An arginine on a helix near the target's N-terminus lies between the two chains of an antibody Fv and touches both. The target is a Roadblock/LAMTOR2 domain-containing protein from Panagrolaimidae. Every structure and every effect on binding described here is predicted by computation, not measured.

Target sequence: MGVGIHQALRRILHMNQDIHSILITDKDGVPVVTAGEAVRNIATLTSSYATALDQSSKLNLGTPKFWTFTYDAQQMVVFARPPFVVYIMAAPKANNGALCSLLDSHLKPILDECESIHRQVVGEVSV

Starting Fv: VH: QITLKESGPTLVKPTQTLTLTCTFSGFSLSRAAIEVSWIRQPPGKALEWLASIYGFGLELYNPSLKSRLTVTKDTSKNQVVLTMTNMDPVDTATYYCARSVDSGFDYWGQGTLVTVSS VL: DIQMTQSPSSLSTSVGDRVTITCRASQDIGKLLAWYQQKPGKAPKLLIYDADKLQSGVASRFSGSGSGTDFTFTISSLQPEDVATYFCQQDYTYSLTFGQGTKLEIK

Predicted structure:
Amino acid sequence: MGVGIHQALRRILHMNQDIHSILITDKDGVPVVTAGEAVRNIATLTSSYATALDQSSKLNLGTPKFWTFTYDAQQMVVFARPPFVVYIMAAPKANNGALCSLLDSHLKPILDECESIHRQVVGEVSV
Amino acid sequence: QITLKESGPTLVKPTQTLTLTCTFSGFSLSRAAIEVSWIRQPPGKALEWLASIYGFGLELYNPSLKSRLTVTKDTSKNQVVLTMTNMDPVDTATYYCARSVDSGFDYWGQGTLVTVSS
Amino acid sequence: DIQMTQSPSSLSTSVGDRVTITCRASQDIGKLLAWYQQKPGKAPKLLIYDADKLQSGVASRFSGSGSGTDFTFTISSLQPEDVATYFCQQDYTYSLTFGQGTKLEIK
Repeated sequence: MGVGIHQALRRILHMNQDIHSILITDKDGVPVVTAGEAVRNIATLTSSYATALDQSSKLNLGTPKFWTFTYDAQQMVVFARPPFVVYIMAAPKANNGALCSLLDSHLKPILDECESIHRQVVGEVSV
Repeated sequence: QITLKESGPTLVKPTQTLTLTCTFSGFSLSRAAIEVSWIRQPPGKALEWLASIYGFGLELYNPSLKSRLTVTKDTSKNQVVLTMTNMDPVDTATYYCARSVDSGFDYWGQGTLVTVSS
Repeated sequence: DIQMTQSPSSLSTSVGDRVTITCRASQDIGKLLAWYQQKPGKAPKLLIYDADKLQSGVASRFSGSGSGTDFTFTISSLQPEDVATYFCQQDYTYSLTFGQGTKLEIK
């Protein structure tokens, strides 16, 4: 049932050569699905996002839509779609606007399907 | 039971636009990760992928034919439609629609032969 | 585009024989390769996906192996109903490509 999600994410990566990898985690930073290049130091990445989110809440600017991190060798867009957090790693030249809009253009239905599967796994079986 | 069936004209004149409809049952494109694709086969030749559409809305096109192709879906009718402009005799082929949920196309329509001649 | 080259282009052998067909990709595609059977006037039928996984409802005499660029399709003991054209397909990139096919006949 959920096997096709990996293929769908791989198609998105191959359509956009500037995207290196996509990582989807639960709210606690546990990987749910990945596509593309291996993501190193996921715990550091997820804790960095959580810290940024906590600190940004102190600014009283409302709910953030996404975070963008720009580095010499790559850029990263992070957004929350409860119960998930999505990390997109891309080339520094990548169109940041296109990356930020990827949620609404293609990822939303994929995340909805992930959520259905995730609830089945996380939901308690009779004990 | 999963089935797909191609429908549309079997004879087209050069320069005309071909419109083919794939009608399927036993599954729905409401599932984001399901792909329906158009693949053609000239007589005696290899299969050629034309276009794909996913439940989540991604449309993919063979780069060599992209300017001539449009694929659309109607999820409520279980239909996928291929439009191919500026037909030429070299486009004579059997046209298939097929689905994929994972690697490989596990269900195919019977195919429809489209002949392009004046 | 990733080119898929099959060998041989045709093959004639006897019932009960082991049949081997190879497929070479022009670049590393991992295990993202499928094998199909096509009889004249019919749509292709998926036999093997992910290089070595047997599709549901397909006879166990069919198998596949390989990864990277070199792939092998095997019929362990040829049956009369296996007369067909066989071809591979890479599923690594969105621009899907197919091998040119191997026509299998019985002597």

Numbering runs sequentially along each chain rather than by an antibody scheme. That arginine, target Arg11, starts out against heavy-chain Tyr54 and Leu60 and forms a salt bridge with light-chain Asp91. Nearby, heavy-chain Phe56 covers a largely nonpolar patch of target Ala8, Ile12, His106, Pro109 and Ile110, while heavy-chain Arg31 pairs with target Glu113. Each candidate is made from, and compared with, the best design so far, called the incumbent.

What happens on changing heavy-chain leucine 58 to histidine and leucine 60 to valine?

Result: The candidate ranks far worse. In the incumbent's CDR-H2, Leu58 touches target His106 and Leu60 lies against target Arg11 and Met15. Histidine adds polarity and valine shortens the reach, but the candidate has no reliable modelled pose, and neither mutation can be blamed alone.

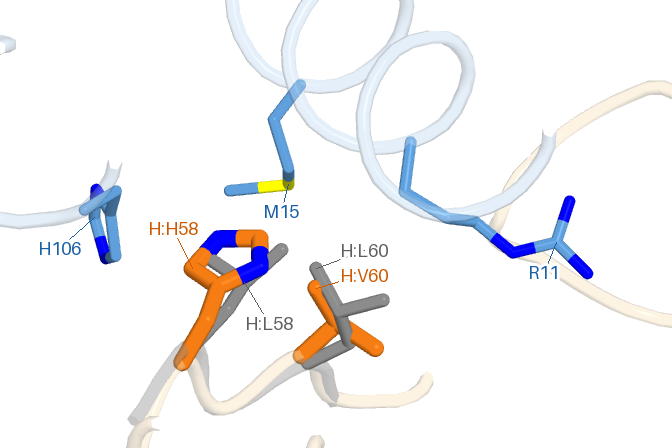
Heavy-chain leucine 58 to histidine and leucine 60 to valine are overlaid on the incumbent's pose, with old side chains gray, new ones orange, and target Arg11, Met15 and His106 blue. Only one of the repeated predictions is pictured each time, with dashes for its possible hydrogen bonds; some don't hold up in repeat predictions, and the text doesn't count them.

How does heavy-chain leucine 60 to tyrosine fare alongside light-chain aspartate 91 to isoleucine?

Result: This pair ranks far worse. Light-chain Asp91, in CDR-L3, has a hydrogen bond to target Gln7 and a salt bridge to Arg11, neither of which an isoleucine side chain can make. Tyrosine might also crowd target Arg11 and Met15. The new complex is too uncertain to support either explanation.

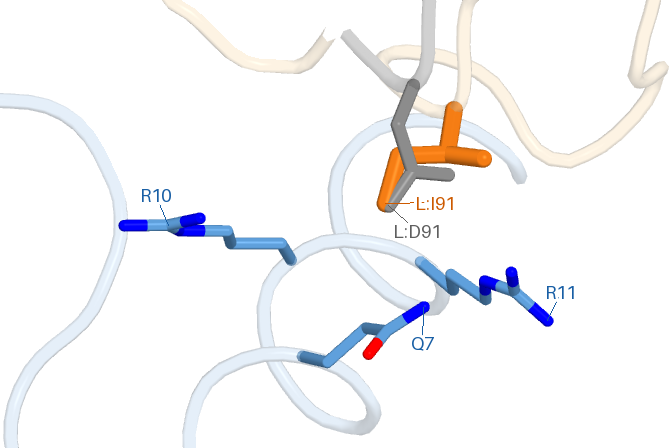
Light-chain aspartate 91 to isoleucine is shown with target Gln7, Arg10 and Arg11.

What follows from heavy-chain phenylalanine 56 to tyrosine plus aspartate 102 to leucine?

Result: The ranking is far worse, with no dependable placement on the target. One mutation adds a hydroxyl to the CDR-H2 ring covering the nonpolar patch. The other removes a charge from a CDR-H3 residue whose contact is a backbone hydrogen bond to target Gln7. This candidate cannot separate their effects.

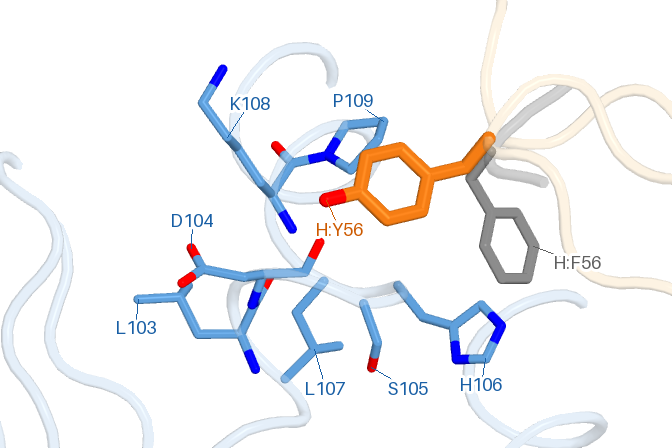
Heavy-chain phenylalanine 56 to tyrosine is overlaid on the incumbent's pose beside target Leu103 through Pro109.

What does light-chain leucine 32 to tyrosine do?

Result: It ranks better and becomes the incumbent. This CDR-L1 position rests against target Arg10 both before and after. A flat aromatic ring often pairs well with arginine's planar, positively charged group, so the gain may come from a better match to the same partner.

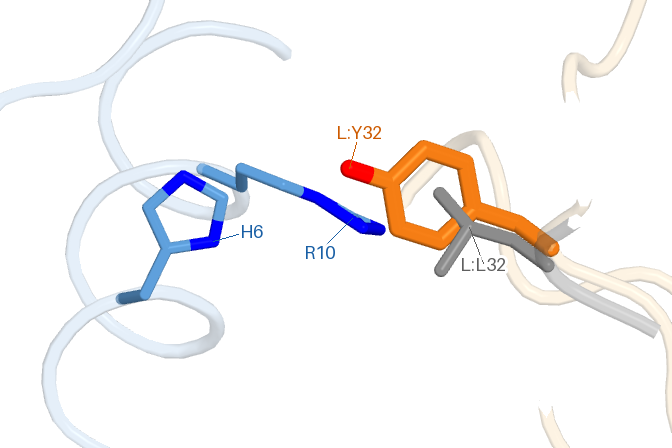
Light-chain leucine 32 to tyrosine appears beside target His6 and Arg10.

How does heavy-chain leucine 58 to phenylalanine compare?

Result: Phenylalanine ranks worse. The leucine now touches target Arg11, Met15 and His106, whereas the ring moves onto Ala8 and Ile12. New contacts appear, including a salt bridge from heavy-chain Glu35 to target Arg11, but heavy-chain Arg31 and Ala32 lose their salt bridge and backbone hydrogen bond to target Glu113. The extra bulk seems to unsettle CDR-H1.

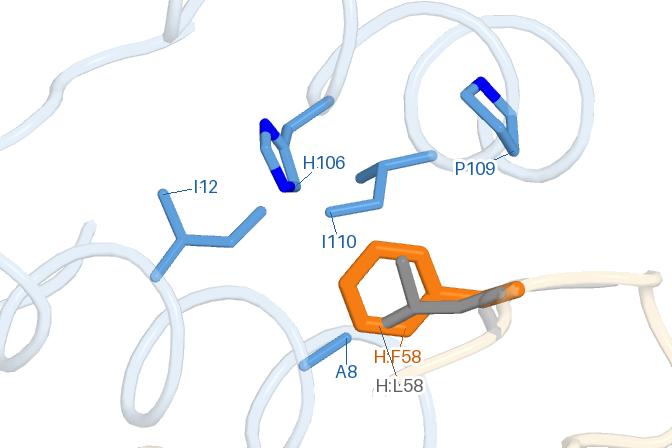
Heavy-chain leucine 58 to phenylalanine is drawn in the new pose with target Ala8, Ile12, His106, Pro109 and Ile110.

What about heavy-chain phenylalanine 56 to tyrosine on its own?

Result: It ranks about level, and the incumbent stays. The pose shifts, with the ring keeping target Pro109 and Ile110 but trading Ala8, Ile12 and His106 for Ile5 and Glu113. Heavy-chain Glu35 and Tyr54 gain contacts while CDR-H1 loses some, perhaps an even exchange. This suggests that the earlier double mutant suffers from heavy-chain Leu102 or from the combination.

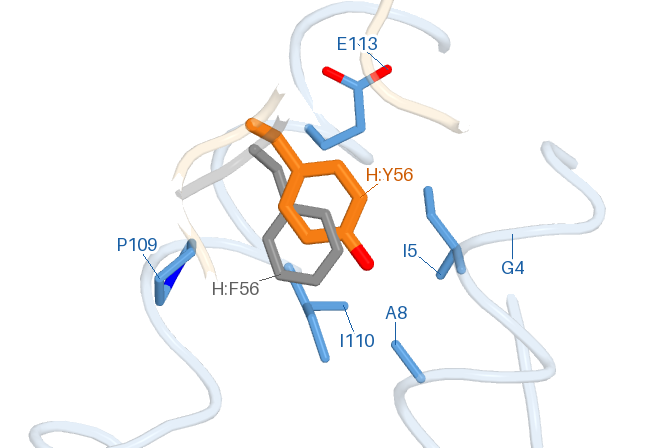
Heavy-chain phenylalanine 56 to tyrosine is drawn in the new pose near target Ile5, Ala8, Pro109, Ile110 and Glu113.

Where does heavy-chain aspartate 102 to threonine land?

Result: The ranking is essentially unchanged, so aspartate remains. A backbone hydrogen bond to target Gln7 gives way to packing against target Val3. The negative charge appears dispensable here.

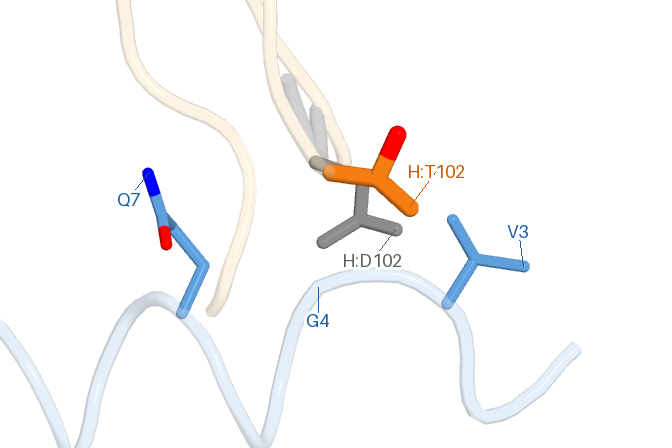
Heavy-chain aspartate 102 to threonine is shown with target Val3, Gly4 and Gln7.

What comes of heavy-chain phenylalanine 56 to methionine with leucine 60 to tryptophan?

Result: Together they rank far worse and yield no trustworthy pose. A flexible chain replaces the ring on the nonpolar patch, and a large ring replaces the leucine beside target Met15. Every candidate altering heavy-chain Leu60 has fallen sharply, but each carries a second mutation, so the position's own role is unresolved.

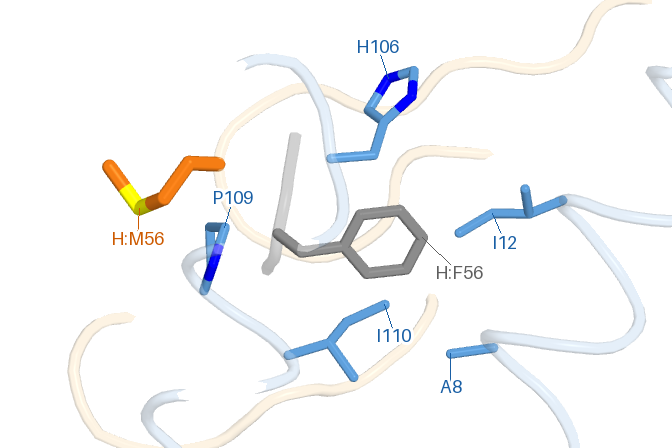
Heavy-chain phenylalanine 56 to methionine is overlaid on the incumbent's pose among target Ala8, Ile12, His106, Pro109 and Ile110.

What is the effect of light-chain tyrosine 94 to asparagine?

Result: This candidate ranks far better and takes over as incumbent. The CDR-L3 tyrosine leans on target Met15, whereas asparagine sits against target Arg11 and hydrogen-bonds to its backbone. Light-chain Thr93 gains a backbone hydrogen bond to that arginine and light-chain Tyr92 settles against target His14, although heavy-chain Leu60 loses touch with the arginine. The smaller polar side chain probably lets the loop fit the helix more closely.

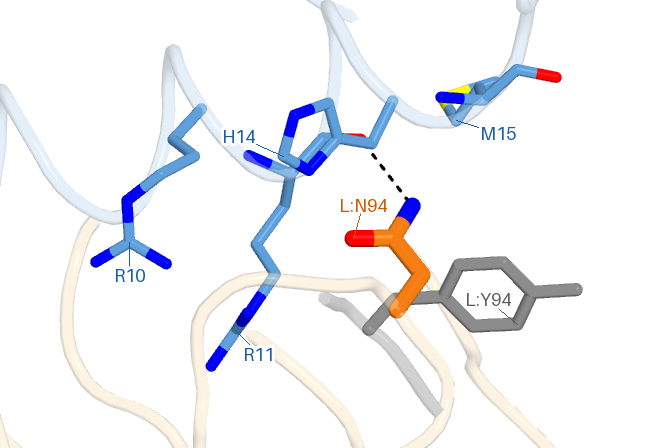
Light-chain tyrosine 94 to asparagine appears with target Arg10, Arg11, His14 and Met15.

How does light-chain threonine 93 to serine fare?

Result: The two rank about equally, and threonine is kept. Both make the same backbone hydrogen bond to target Arg11, which presumably has little need of threonine's extra methyl group.

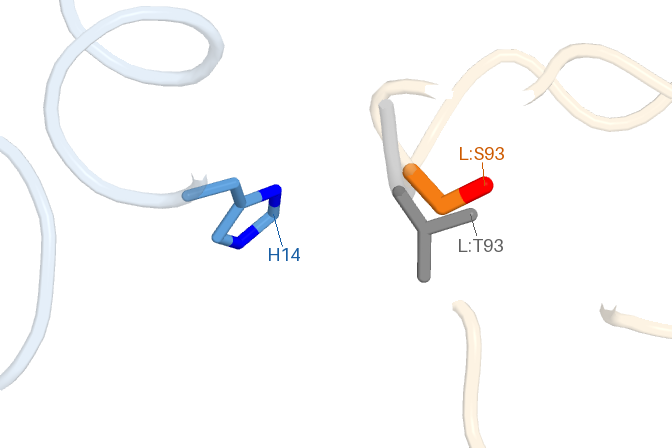
Light-chain threonine 93 to serine is shown near target His14.

What if heavy-chain leucine 58 to asparagine accompanies light-chain asparagine 94 to glutamine?

Result: The combination ranks far worse. The heavy-chain mutation puts a polar group where leucine meets target Arg11 and Met15. The light-chain mutation lengthens a side chain that already reaches the backbone of Arg11. Either could be costly, but the predicted complex is too unreliable to show what is lost.

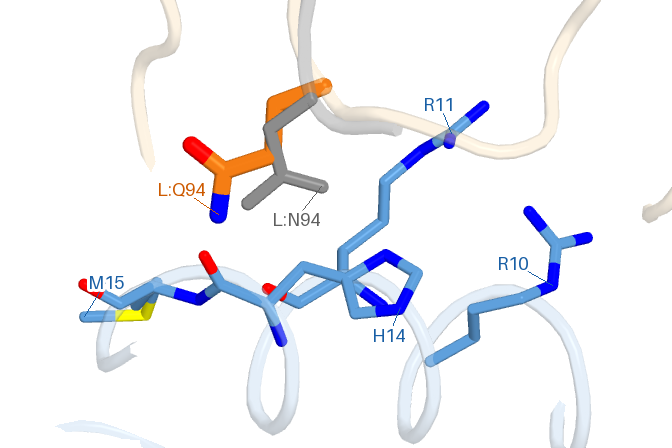
Light-chain asparagine 94 to glutamine is overlaid on the incumbent's pose with target Arg10, Arg11, His14 and Met15.

How do heavy-chain leucine 58 to tryptophan and light-chain tyrosine 92 to aspartate perform together?

Result: They rank worse. Tryptophan spreads over target Ala8, Ile12, Met15, His106 and Ile110, while heavy-chain Phe56 gives up Ile12 and His106, and heavy-chain Ala32 loses its hydrogen bond to target Glu113. In CDR-L3, aspartate keeps the backbone hydrogen bond to target His14 but loses the one to Arg10, along with tyrosine's packing on both. Competition between the heavy-chain rings is plausible, though either mutation may contribute.

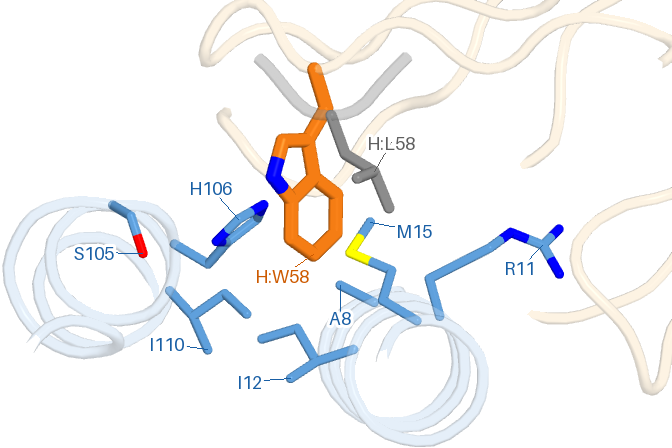
Heavy-chain leucine 58 to tryptophan is drawn among target Ala8, Arg11, Ile12, Met15, His106 and Ile110.

What does light-chain aspartate 91 to glutamate do?

Result: It ranks much the same and is not carried forward. The longer acid keeps the backbone hydrogen bonds to target Arg10 and Arg11 but drops the bond to Gln7. Light-chain Tyr92 gains a backbone hydrogen bond to target Arg11, which may compensate.

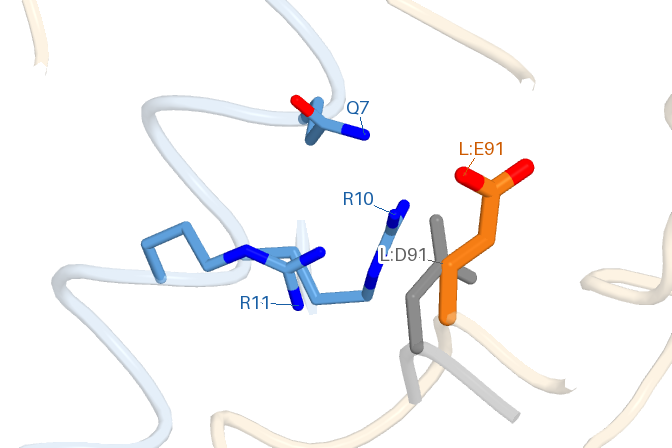
Light-chain aspartate 91 to glutamate appears beside target Gln7, Arg10 and Arg11.

Where does heavy-chain phenylalanine 56 to asparagine place?

Result: Asparagine ranks worse. Of the target patch that phenylalanine covers, it reaches only Pro109, and the contacts of CDR-H3 rearrange as well. A small polar amide is probably a poor cover for this broad, mostly hydrophobic surface.

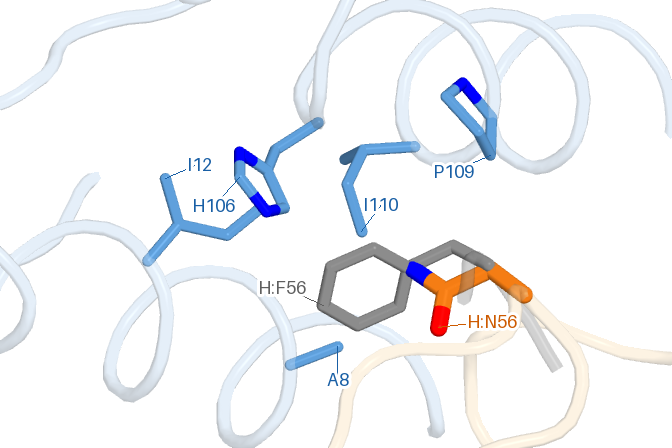
Heavy-chain phenylalanine 56 to asparagine is shown with target Ala8, Ile12, His106, Pro109 and Ile110.

What happens with heavy-chain valine 101 to leucine?

Result: The ranking holds about steady, and valine stays. This CDR-H3 valine touches target Val3 and shares a backbone-to-backbone hydrogen bond with target Gly4. Leucine lies against both but lacks the hydrogen bond, apparently a fair trade.

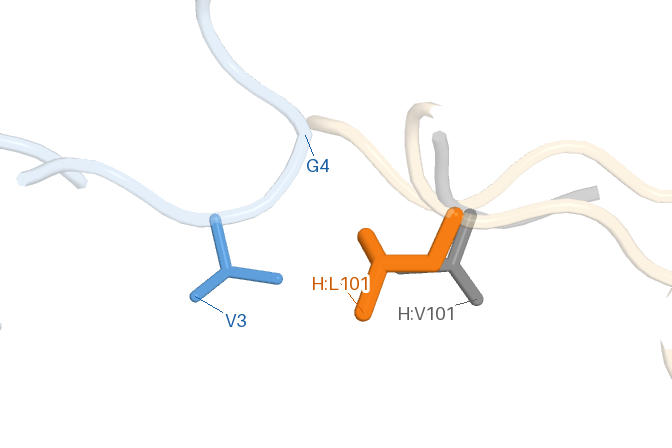
Heavy-chain valine 101 to leucine is drawn beside target Val3 and Gly4.

What comes of heavy-chain alanine 33 to valine with light-chain tyrosine 92 to glutamate?

Result: The pair ranks better, and both mutations enter the incumbent. In CDR-H1, valine keeps alanine's contacts with target Gly4 and Ile5 and adds packing and a backbone hydrogen bond to Glu113. Glutamate gives up tyrosine's packing but retains the backbone hydrogen bonds to target Arg10 and His14. It also forms a salt bridge with Arg10, which the shorter aspartate does not make in its candidate. Both mutations look helpful, but neither is tested alone.

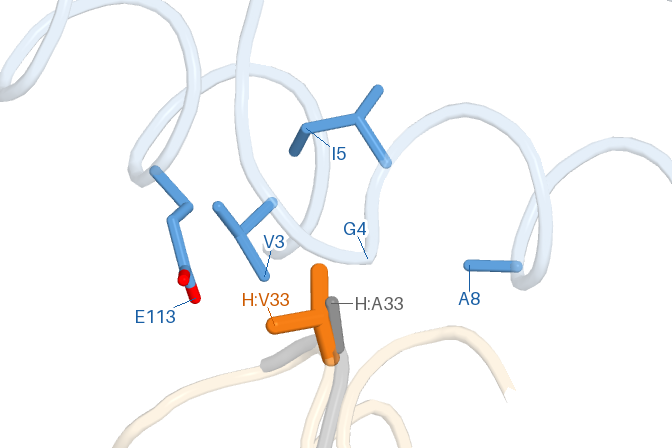
Heavy-chain alanine 33 to valine appears with target Val3, Gly4, Ile5, Ala8 and Glu113.

How does heavy-chain aspartate 102 to asparagine compare?

Result: It ranks about even with the incumbent, which stands. Aspartate now rests against target Gly4, while asparagine only grazes target Val3, Gly4 and Gln7. As with threonine, a small neutral polar residue seems to serve as well as the acid.

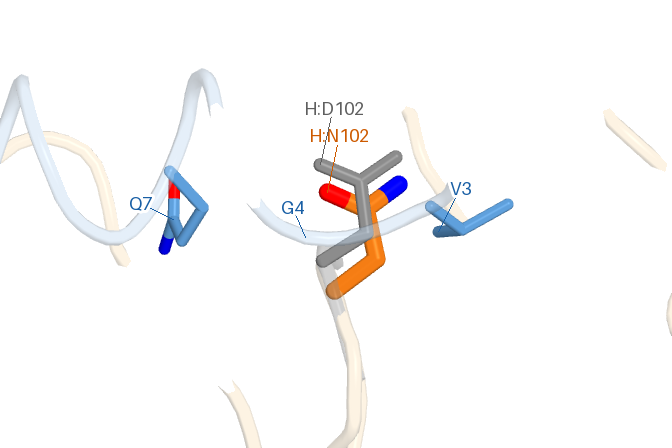
Heavy-chain aspartate 102 to asparagine is shown near target Val3, Gly4 and Gln7.

The best design overall carries heavy-chain alanine 33 to valine, together with light-chain leucine 32 to tyrosine, tyrosine 92 to glutamate and tyrosine 94 to asparagine. It ranks far better than the start, and its interface is predicted with confidence.

Final Fv: VH: QITLKESGPTLVKPTQTLTLTCTFSGFSLSRAVIEVSWIRQPPGKALEWLASIYGFGLELYNPSLKSRLTVTKDTSKNQVVLTMTNMDPVDTATYYCARSVDSGFDYWGQGTLVTVSS VL: DIQMTQSPSSLSTSVGDRVTITCRASQDIGKYLAWYQQKPGKAPKLLIYDADKLQSGVASRFSGSGSGTDFTFTISSLQPEDVATYFCQQDETNSLTFGQGTKLEIK

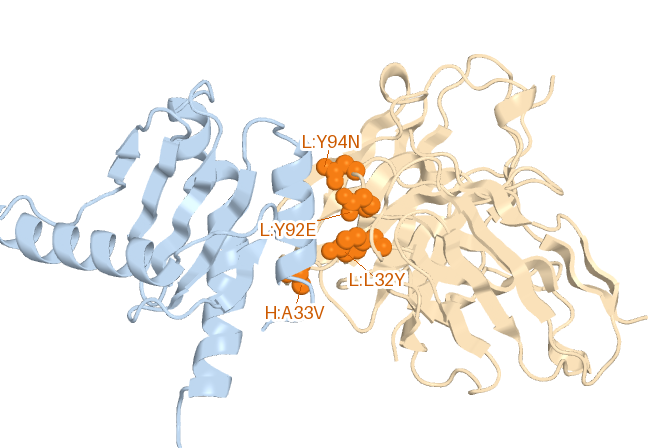
The whole final complex shows the target in pale blue and the binder in pale orange, with side chains that differ from the start as orange spheres.

Along the target helix bearing Arg10, Arg11 and His14, the predictions favor a close, polar fit. Light-chain positions 91 to 93 supply backbone hydrogen bonds, and the short amide of light-chain Asn94 gives the largest predicted gain. Target Arg11 is also met by heavy-chain Tyr54. For target Arg10, the preferred design offers an aromatic ring at light-chain 32 and a glutamate at light-chain 92, though the glutamate shares its credit with heavy-chain Val33.

Over the target's nonpolar patch, the predictions favor an aromatic ring at heavy-chain 56, with leucine beside it at 58. Heavy-chain Arg31 and the small nonpolar Ala32 and Val33 hold target Glu113 through a salt bridge and backbone hydrogen bonds. Conservative changes at light-chain 91 and 93 and heavy-chain 101, and small polar residues at heavy-chain 102, make little difference.

The predictions argue against a small polar residue at heavy-chain 56 and against bulky rings at heavy-chain 58, whose new contacts come with losses elsewhere. Replacing heavy-chain Leu60, making heavy-chain 58 polar, lengthening light-chain Asn94 to glutamine, or putting hydrophobic residues at light-chain 91 or heavy-chain 102 also calls for caution, although that evidence comes only from paired mutations.